Student: How does a binder grip a site where charged side chains, many of them arginines, lie among nonpolar patches and exposed loop backbone? The target is the bacterial ion-translocating oxidoreductase complex subunit B.

Target sequence: MSLVDDIDARLPQTQCGQCNYPGCRPYAEAIARGEADINQCPPGGQSGIDALAELLGRASKSLNPDHGVYQPPRVAWIDESICIGCTKCIQACPVDAIVGARQRMHTVIADECTGCDLCLDPCPVDCIHMLPTEREQEPPEARARRRALARDRYRQRNQRLARRRAEDNARRAERRSRRQASPSVLPDREQRRARALAAMERARRRRRSRQSDPNP

Starting minibinder: SRELLNEAHDSVVDTADEFFKQGPGSRASLEKYASDLQASMDFIKENGLSEQLYNAALKLKAVVEKELQ

Predicted starting complex, target first:
């Protein structure tokens, strides 16, 4: 197990970015490289900083206030009677805890929510509220399981977003190819067949990529 | 187990993402989304996984079915 793995295991997996890194693992990597300090994670609180100090054999320190303040654990709740279905909260959630459809209902899967509150600012109608939880009192084993799930969710989300980007790039490249061929000469039968075969091969790659995603 | 829950969650989110990404969906696509959500719901129930995830999938399936009408 690497030093990065040990540091990451002590982080709350909120995936909020308050530390100014794009996820908990990038922050752990920066700590291991000596590029970041151990006191940049508000959700981990003082106990998280103390655990990192112990791991690294360093003196502990107080939370760096430039990154925010500790708050007791909370989870998001959406007032569905006010929600307009704009999907901004779904796009903001780092752990895919919000499920919904365009112009329809949006709902939080409370057990999946990390309490990062990233969904609040994007909401144009302010229908999302952070509710208190009893997570501060949860047993260490339950906390470890919840954090492991949140880590898995962030990884799954990033893989899904990367797949979507690859699909969009492939569509743009195909549109450019068709546009360049169309303005000057109508393609002959062989050229049309070649384009169709290439499009089918791209679709097969997309399906294989989605099917081979290692993250259930 | 955690692996089964991850698979179920990923399936529900993938279906929602595809449904969200389309504008007005074709009947064939909407029927596929409803079928996929039902399969996810059955898997969740058979394995005693998250009731909250099951209920989210059910809500999404209801939205898909309303668009089929």
């Amino acid at each position: 197990m690497s030093l990065v793995d040990d540091i990451d295991a002590r982080l709350p997996q909120t995936q909020c970015g308050q530390c100014n890194y794009p996820g908990c693992r990038p922050y752990a990597e920066a700590i291991a490289r000596g590029e970041a300090d151990i006191n940049q994670c508000p959700p981990g609180g003082q106990s998280g900083i103390d655990a990192l100090a112990e791991l690294l054999g360093r003196a502990s320190k107080s939370l760096n206030p430039d990154h925010g303040v500790y708050q007791p654990p909370r989870v998001a709740w959406i007032d569905e009677s006010i929600c307009i279905g704009c999907t901004k909260c779904i796009q903001a959630c780092p752990v895919d805890a919000i499920v919904g459809a365009r112009q329809r209902m949006h709902t939080v899967i409370a057990d999946e929510c990390t309490g990062c509150d990233l969904c609040l600012d994007p909401c144009p109608v302010d229908c999302i509220h952070m509710l208190p939880t009893e997570r501060e009192q949860e047993p260490p084993e339950a906390r470890a399981r919840r954090r492991a799930l949140a880590r898995d969710r962030y990884r799954q989300r990033n893989q899904r977003l990367a797949r979507r980007r690859a699909e969009d790039n492939a569509r743009r490249a195909e549109r450019r190819s068709r546009r360049q061929a169309s303005p000057s000469v109508l393609p002959d039968r062989e050229q049309r067949r070649a384009r169709a075969l290439a499009a089918m091969e791209r679709a097969r790659r997309r399906r294989r990529s989605r099917q081979s995603d290692p993250n259930p | 187990s955690r692996e089964l829950l991850n698979e179920a969650h990923d399936s529900v989110v993938d279906t929602a993402d595809e449904f969200f990404k389309q504008g007005p969906g074709s009947r064939a696509s909407l029927e596929k989304y409803a079928s996929d959500l039902q399969a996810s719901m059955d898997f969740i129930k058979e394995n005693g996984l998250s009731e909250q995830l099951y209920n989210a999938a059910l809500k999404l399936k209801a939205v898909v079915e309303k668009e089929l009408q």

Tutor: The structures and outcomes here are all computed predictions, with nothing measured at the bench. Each mutant is compared with the reference, the best design so far. Residues numbered up to 69 in our discussion are the binder's, and higher numbers are the target's.

Student: What does R2P do? In the first helix, R2 lies against the target's A148 and L149 and forms a salt bridge with D152.

Tutor: The predicted effect is strongly negative, so the starting design remains the reference. Proline makes no lasting contact, and the binder shifts. It probably lacks the reach to cover that part of the target helix.

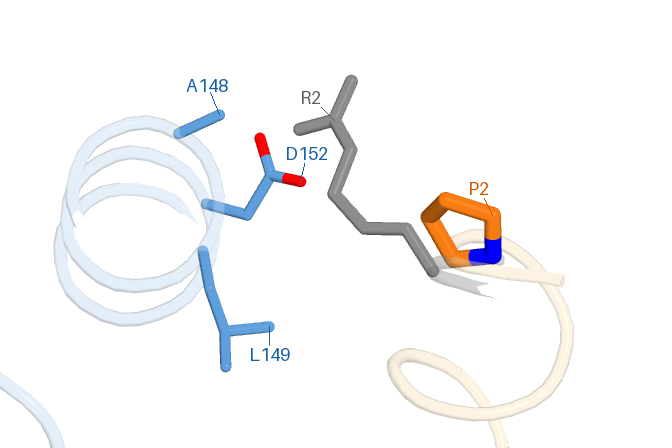
R2P beside target A148, L149 and D152, with the old side chain gray, the new one orange and target residues blue. Dashes in these pictures mark polar contacts in a single prediction; the description keeps to bonds found in a majority of the models.

Student: And A57L? A57, in the third helix, has no stable contact with the target.

Tutor: The modelled interface improves, and this becomes the reference. L57 makes no stable contact either, but the binder repositions: Y33 meets target G100 and A101, and F20 reaches I90, while some contact with I109 and E112 goes. The benefit seems indirect, perhaps through altered packing within the binder.

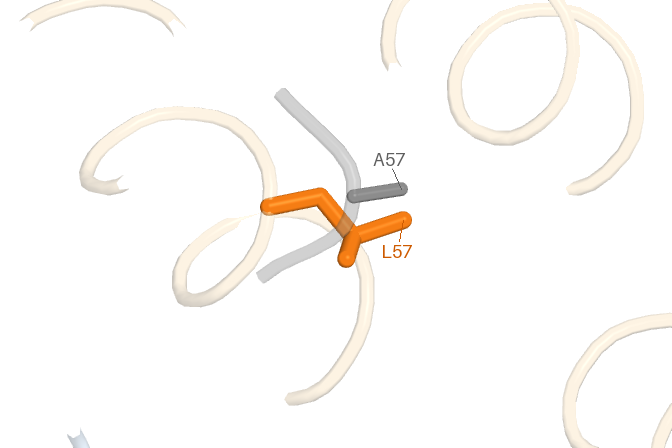
A57L, with no target residue near enough to draw.

Student: What about R2M+D17E+F20D+P24G? R2 touches target L149 and D152, and D17 pairs with R164. F20 covers T87, I90 and G100 through R102, and the backbone of loop residue P24 hydrogen-bonds to R104.

Tutor: It comes out ahead in the prediction, and all four mutations are carried forward. M2 rests on A148 and L149, while E17 and G24 preserve the links to R164 and R104. D20 sits against A101 and R102, hydrogen-bonding to the latter's backbone. Extra negative charge may suit this arginine-rich site, but no single mutation can be credited.

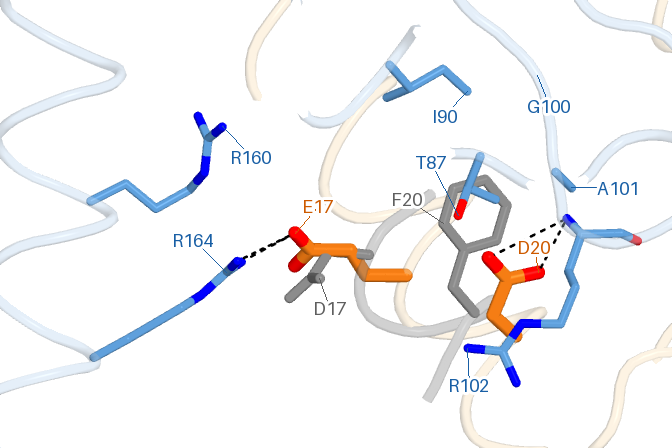
F20D and D17E with target T87, I90, G100 to R102, R160 and R164.

Student: How does H9M+D14E+G24P+V63E fare? H9 hydrogen-bonds to target E112 and R153, D14 has no regular partner, G24 bonds to R104, and V63 touches R104 and M105.

Tutor: The predicted effect is neutral, and the reference stands. M9 lies against D96 and R153, E14 pairs with R163 and R164, and E63 bonds to the M105 backbone. Hydrogen bonds lost at binder positions 6, 9 and 24 may offset those gains.

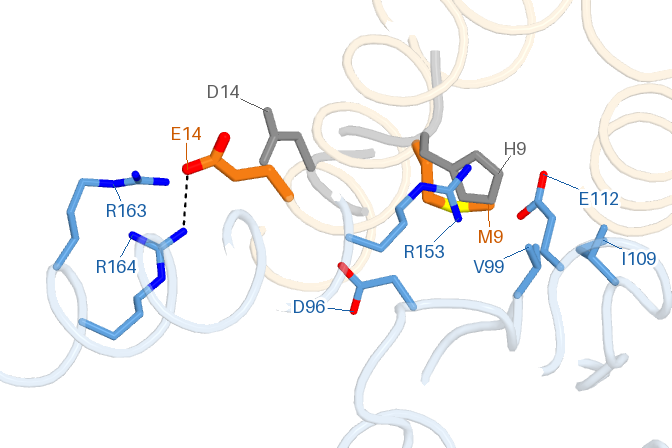
H9M and D14E with target residues including D96, E112, R153, R163 and R164.

Student: Take D10E+A16G+L60Y+V63I. D10 grazes target Q156, and A16 grazes G100. In the third helix, L60 covers V99, G100 and M105, and V63 meets R104 and M105.

Tutor: The modelled interface deteriorates sharply. The binder shifts, Y60 leaves V99 and picks up A101 and R104, and I63 retains only M105. E10 pairs with R160 and R163 but approaches the similarly charged D96. Glycine may weaken the helix, or tyrosine may fit the loop poorly; the causes cannot be separated.

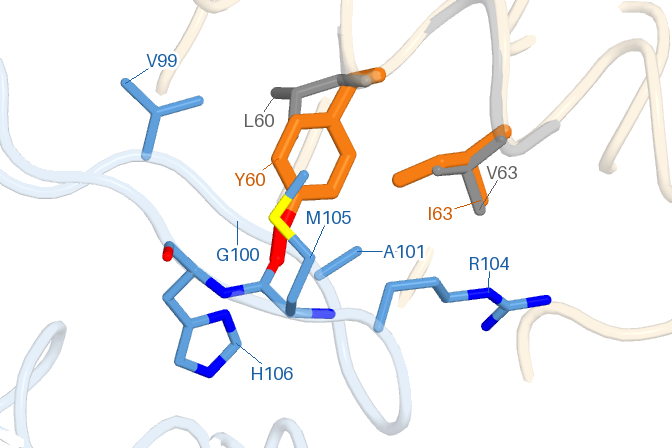
L60Y and V63I near target V99 to A101 and R104 to H106, with the old binder overlaid on the new pose.

Student: What of H9R alone, replacing the histidine that bonds to target E112 and R153?

Tutor: It comes out about level in the prediction and is not kept. R9 forms a salt bridge with E112 and bonds to the D96 backbone, but sits near the positive R153 as the binder shifts. Attraction and repulsion plausibly cancel.

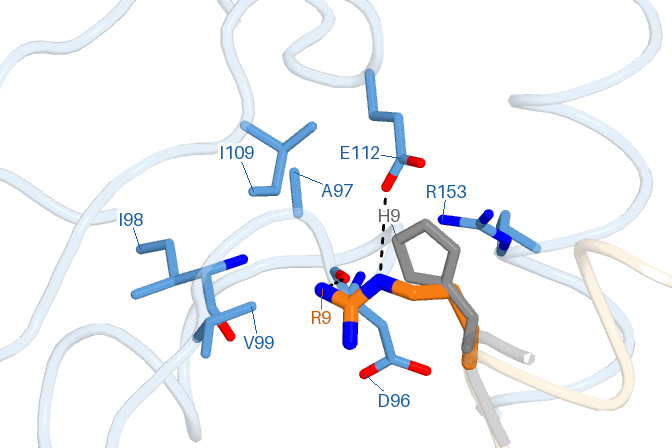
H9R among target D96 to V99, I109, E112 and R153.

Student: And L30M, in the second helix, where leucine only brushes target R104?

Tutor: The modelled interface is essentially unchanged, so the reference stays. Methionine brushes R104 just as lightly, suggesting a peripheral position.

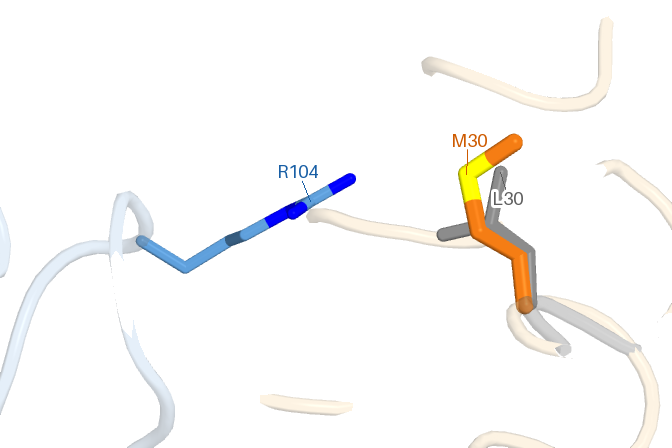
L30M beside target R104.

Student: What happens with E17P+D20G+K59I+E67M? E17 pairs with target R164, D20 holds A101 and R102, K59 pairs with E80 and touches M105, and E67 pairs with R104.

Tutor: This mutant falls far behind in the prediction. It cannot be placed reliably on the target, so its contacts are unknown. Removing salt-bridging side chains could be responsible, as could putting proline and glycine into a helix.

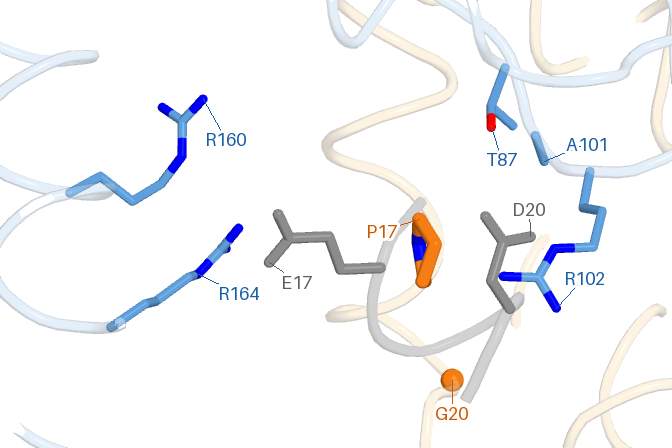
D20G and E17P overlaid on the earlier design's pose, with target T87, A101, R102, R160 and R164.

Student: How about D10F+E17D+G24Y+L30A? D10 and L30 skim target Q156 and R104 respectively, E17 pairs with R164, and G24 bonds to R104.

Tutor: The predicted effect is negative, and large. D17 pairs with R160 and R164, but F10 makes only glancing contact and A30 nothing steady. Y24 leans on R104 without the backbone hydrogen bond, and D20 loses its bond to R102. A disturbed grip on that target loop is one possible cause, though no mutation is isolated.

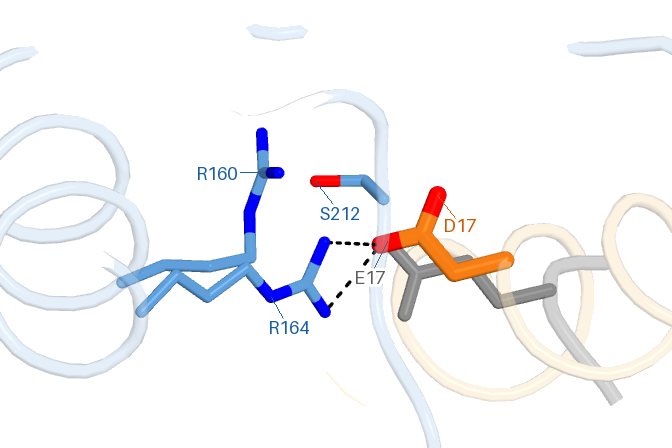
E17D with target R160, R164 and S212.

Student: Does Q22S matter? Q22, late in the first helix, has no consistent target partner.

Tutor: The prediction shows no real change, and the reference holds. Serine finds no partner either, which probably explains why.

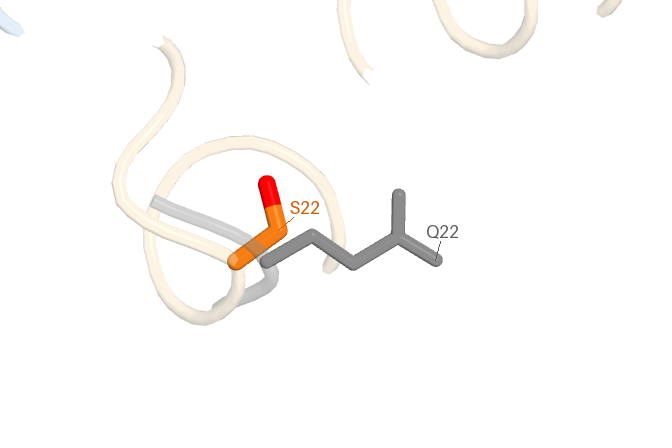
Q22S, with no target residue within drawing distance.

Student: What about L30D, putting a charge where leucine lightly touches target R104?

Tutor: The predicted effect is neutral, so L30 stays. D30 gains a salt bridge with R104 while binder G24 loses its bond to the same arginine, so one interaction may simply replace another.

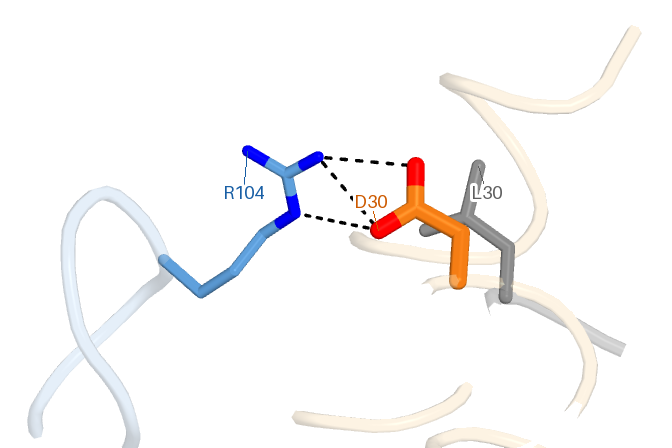
L30D beside target R104.

Student: And A16V? That first-helix alanine makes only faint contact with target G100.

Tutor: The modelled interface improves, giving a new reference. V16 settles against A101, and the binder adjusts so that M2 reaches R145 and N6 gains contact with D152 and a bond to Q156, although L60 leaves M105. A slightly larger nonpolar side chain likely fills space beside the loop.

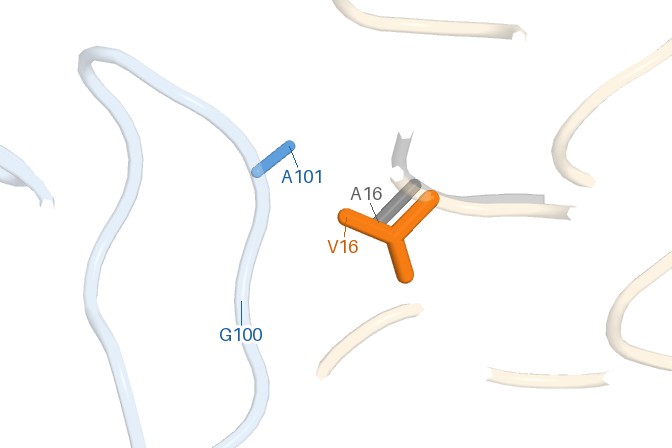
A16V with target G100 and A101.

Student: Consider N6I+D20H+Q52W+L60F. N6 hydrogen-bonds to target D152, R153 and Q156, D20 to R102, and Q52 to A110 and D111. L60 rests on V99 and G100.

Tutor: It comes out far behind in the prediction. The binder sits differently, with W52 against E112 and R153 and the other new side chains making no lasting contact. Losing polar anchors while adding bulk probably undoes the fit, but the blame cannot be divided.

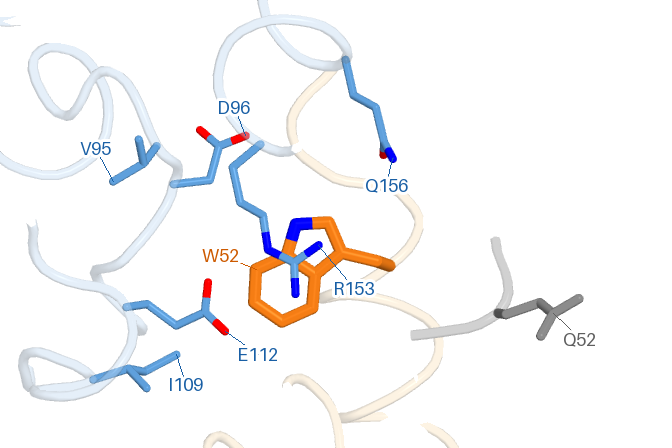
Q52W near target D96, I109, E112, R153 and Q156, with the old binder overlaid on the new pose.

Student: What does N6T do to that asparagine's bonds with target D152, R153 and Q156?

Tutor: The modelled interface holds about steady, and N6 is retained. Threonine still bonds to D152 and R153, which apparently suffices.

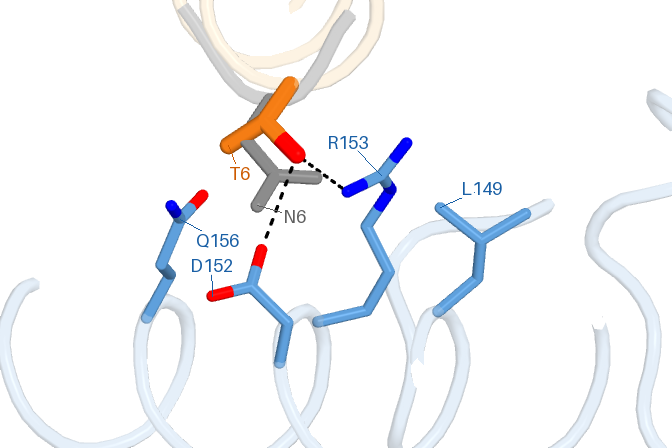
N6T with target L149, D152, R153 and Q156.

Student: And Y33I? This second-helix tyrosine lies against target A101.

Tutor: The modelled interface deteriorates greatly. I33 has no stable contact, the binder shifts, V16 and D20 leave A101, and G24 loses its bond to R104. The ring seems to brace the binder against this loop in a way the shorter isoleucine cannot.

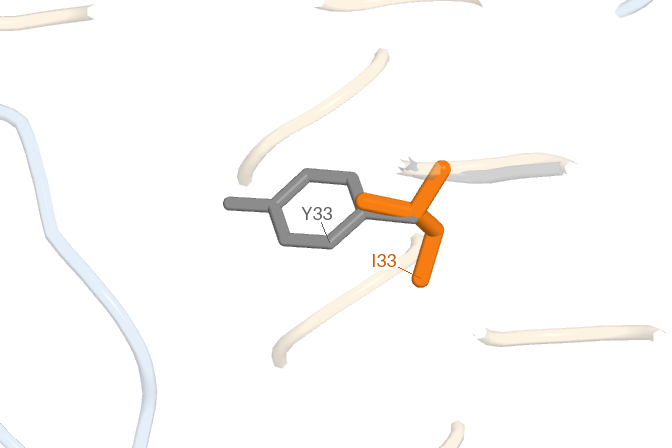
Y33I, with the old binder overlaid on the new pose and no target residue near enough to draw.

Student: Which design is best overall?

Tutor: The one carrying R2M+A16V+D17E+F20D+P24G+A57L. It comes out far ahead of the start in the prediction, with a confidently modelled interface.

Final sequence: SMELLNEAHDSVVDTVEEFDKQGGGSRASLEKYASDLQASMDFIKENGLSEQLYNALLKLKAVVEKELQ

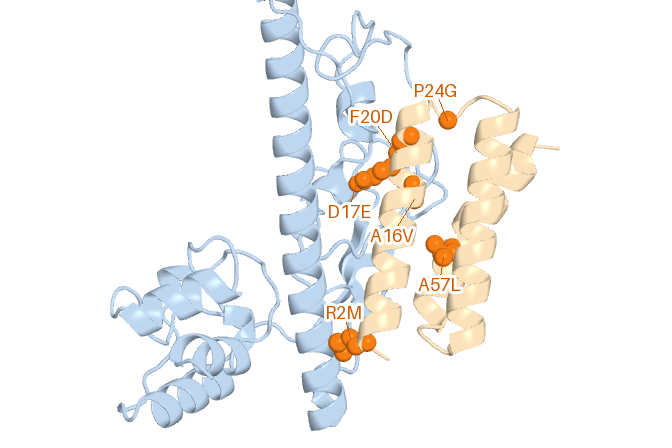
The final complex, with the target pale blue, the binder pale orange and side chains that differ from the start as orange spheres.

Student: So what does this target want from a binder?

Tutor: The predictions favor close nonpolar cover of the target loop from V99 to M105: valine at binder position 16 and tyrosine at 33, alongside F19, L60 and V63. Leucine at 57 appears to help indirectly, and D20 and the G24 backbone add hydrogen bonds to that loop. Against the target helix, they favor a long side chain at position 2 to cover A148 and L149, and a small hydrogen-bonding one at 6 for D152 and R153.

The favored design also matches charges, with E17 facing R160 and R164, E18 facing R193, K59 facing E80 and E67 facing R104, while Q52 bonds to A110 and D111. None of these is tested alone, and added salt bridges at 9 or 30 bring no predicted gain. The predictions argue against proline at 2 and isoleucine at 33 and, less certainly because the mutations come in groups, against helix breakers within the first helix and aromatic rings at 60.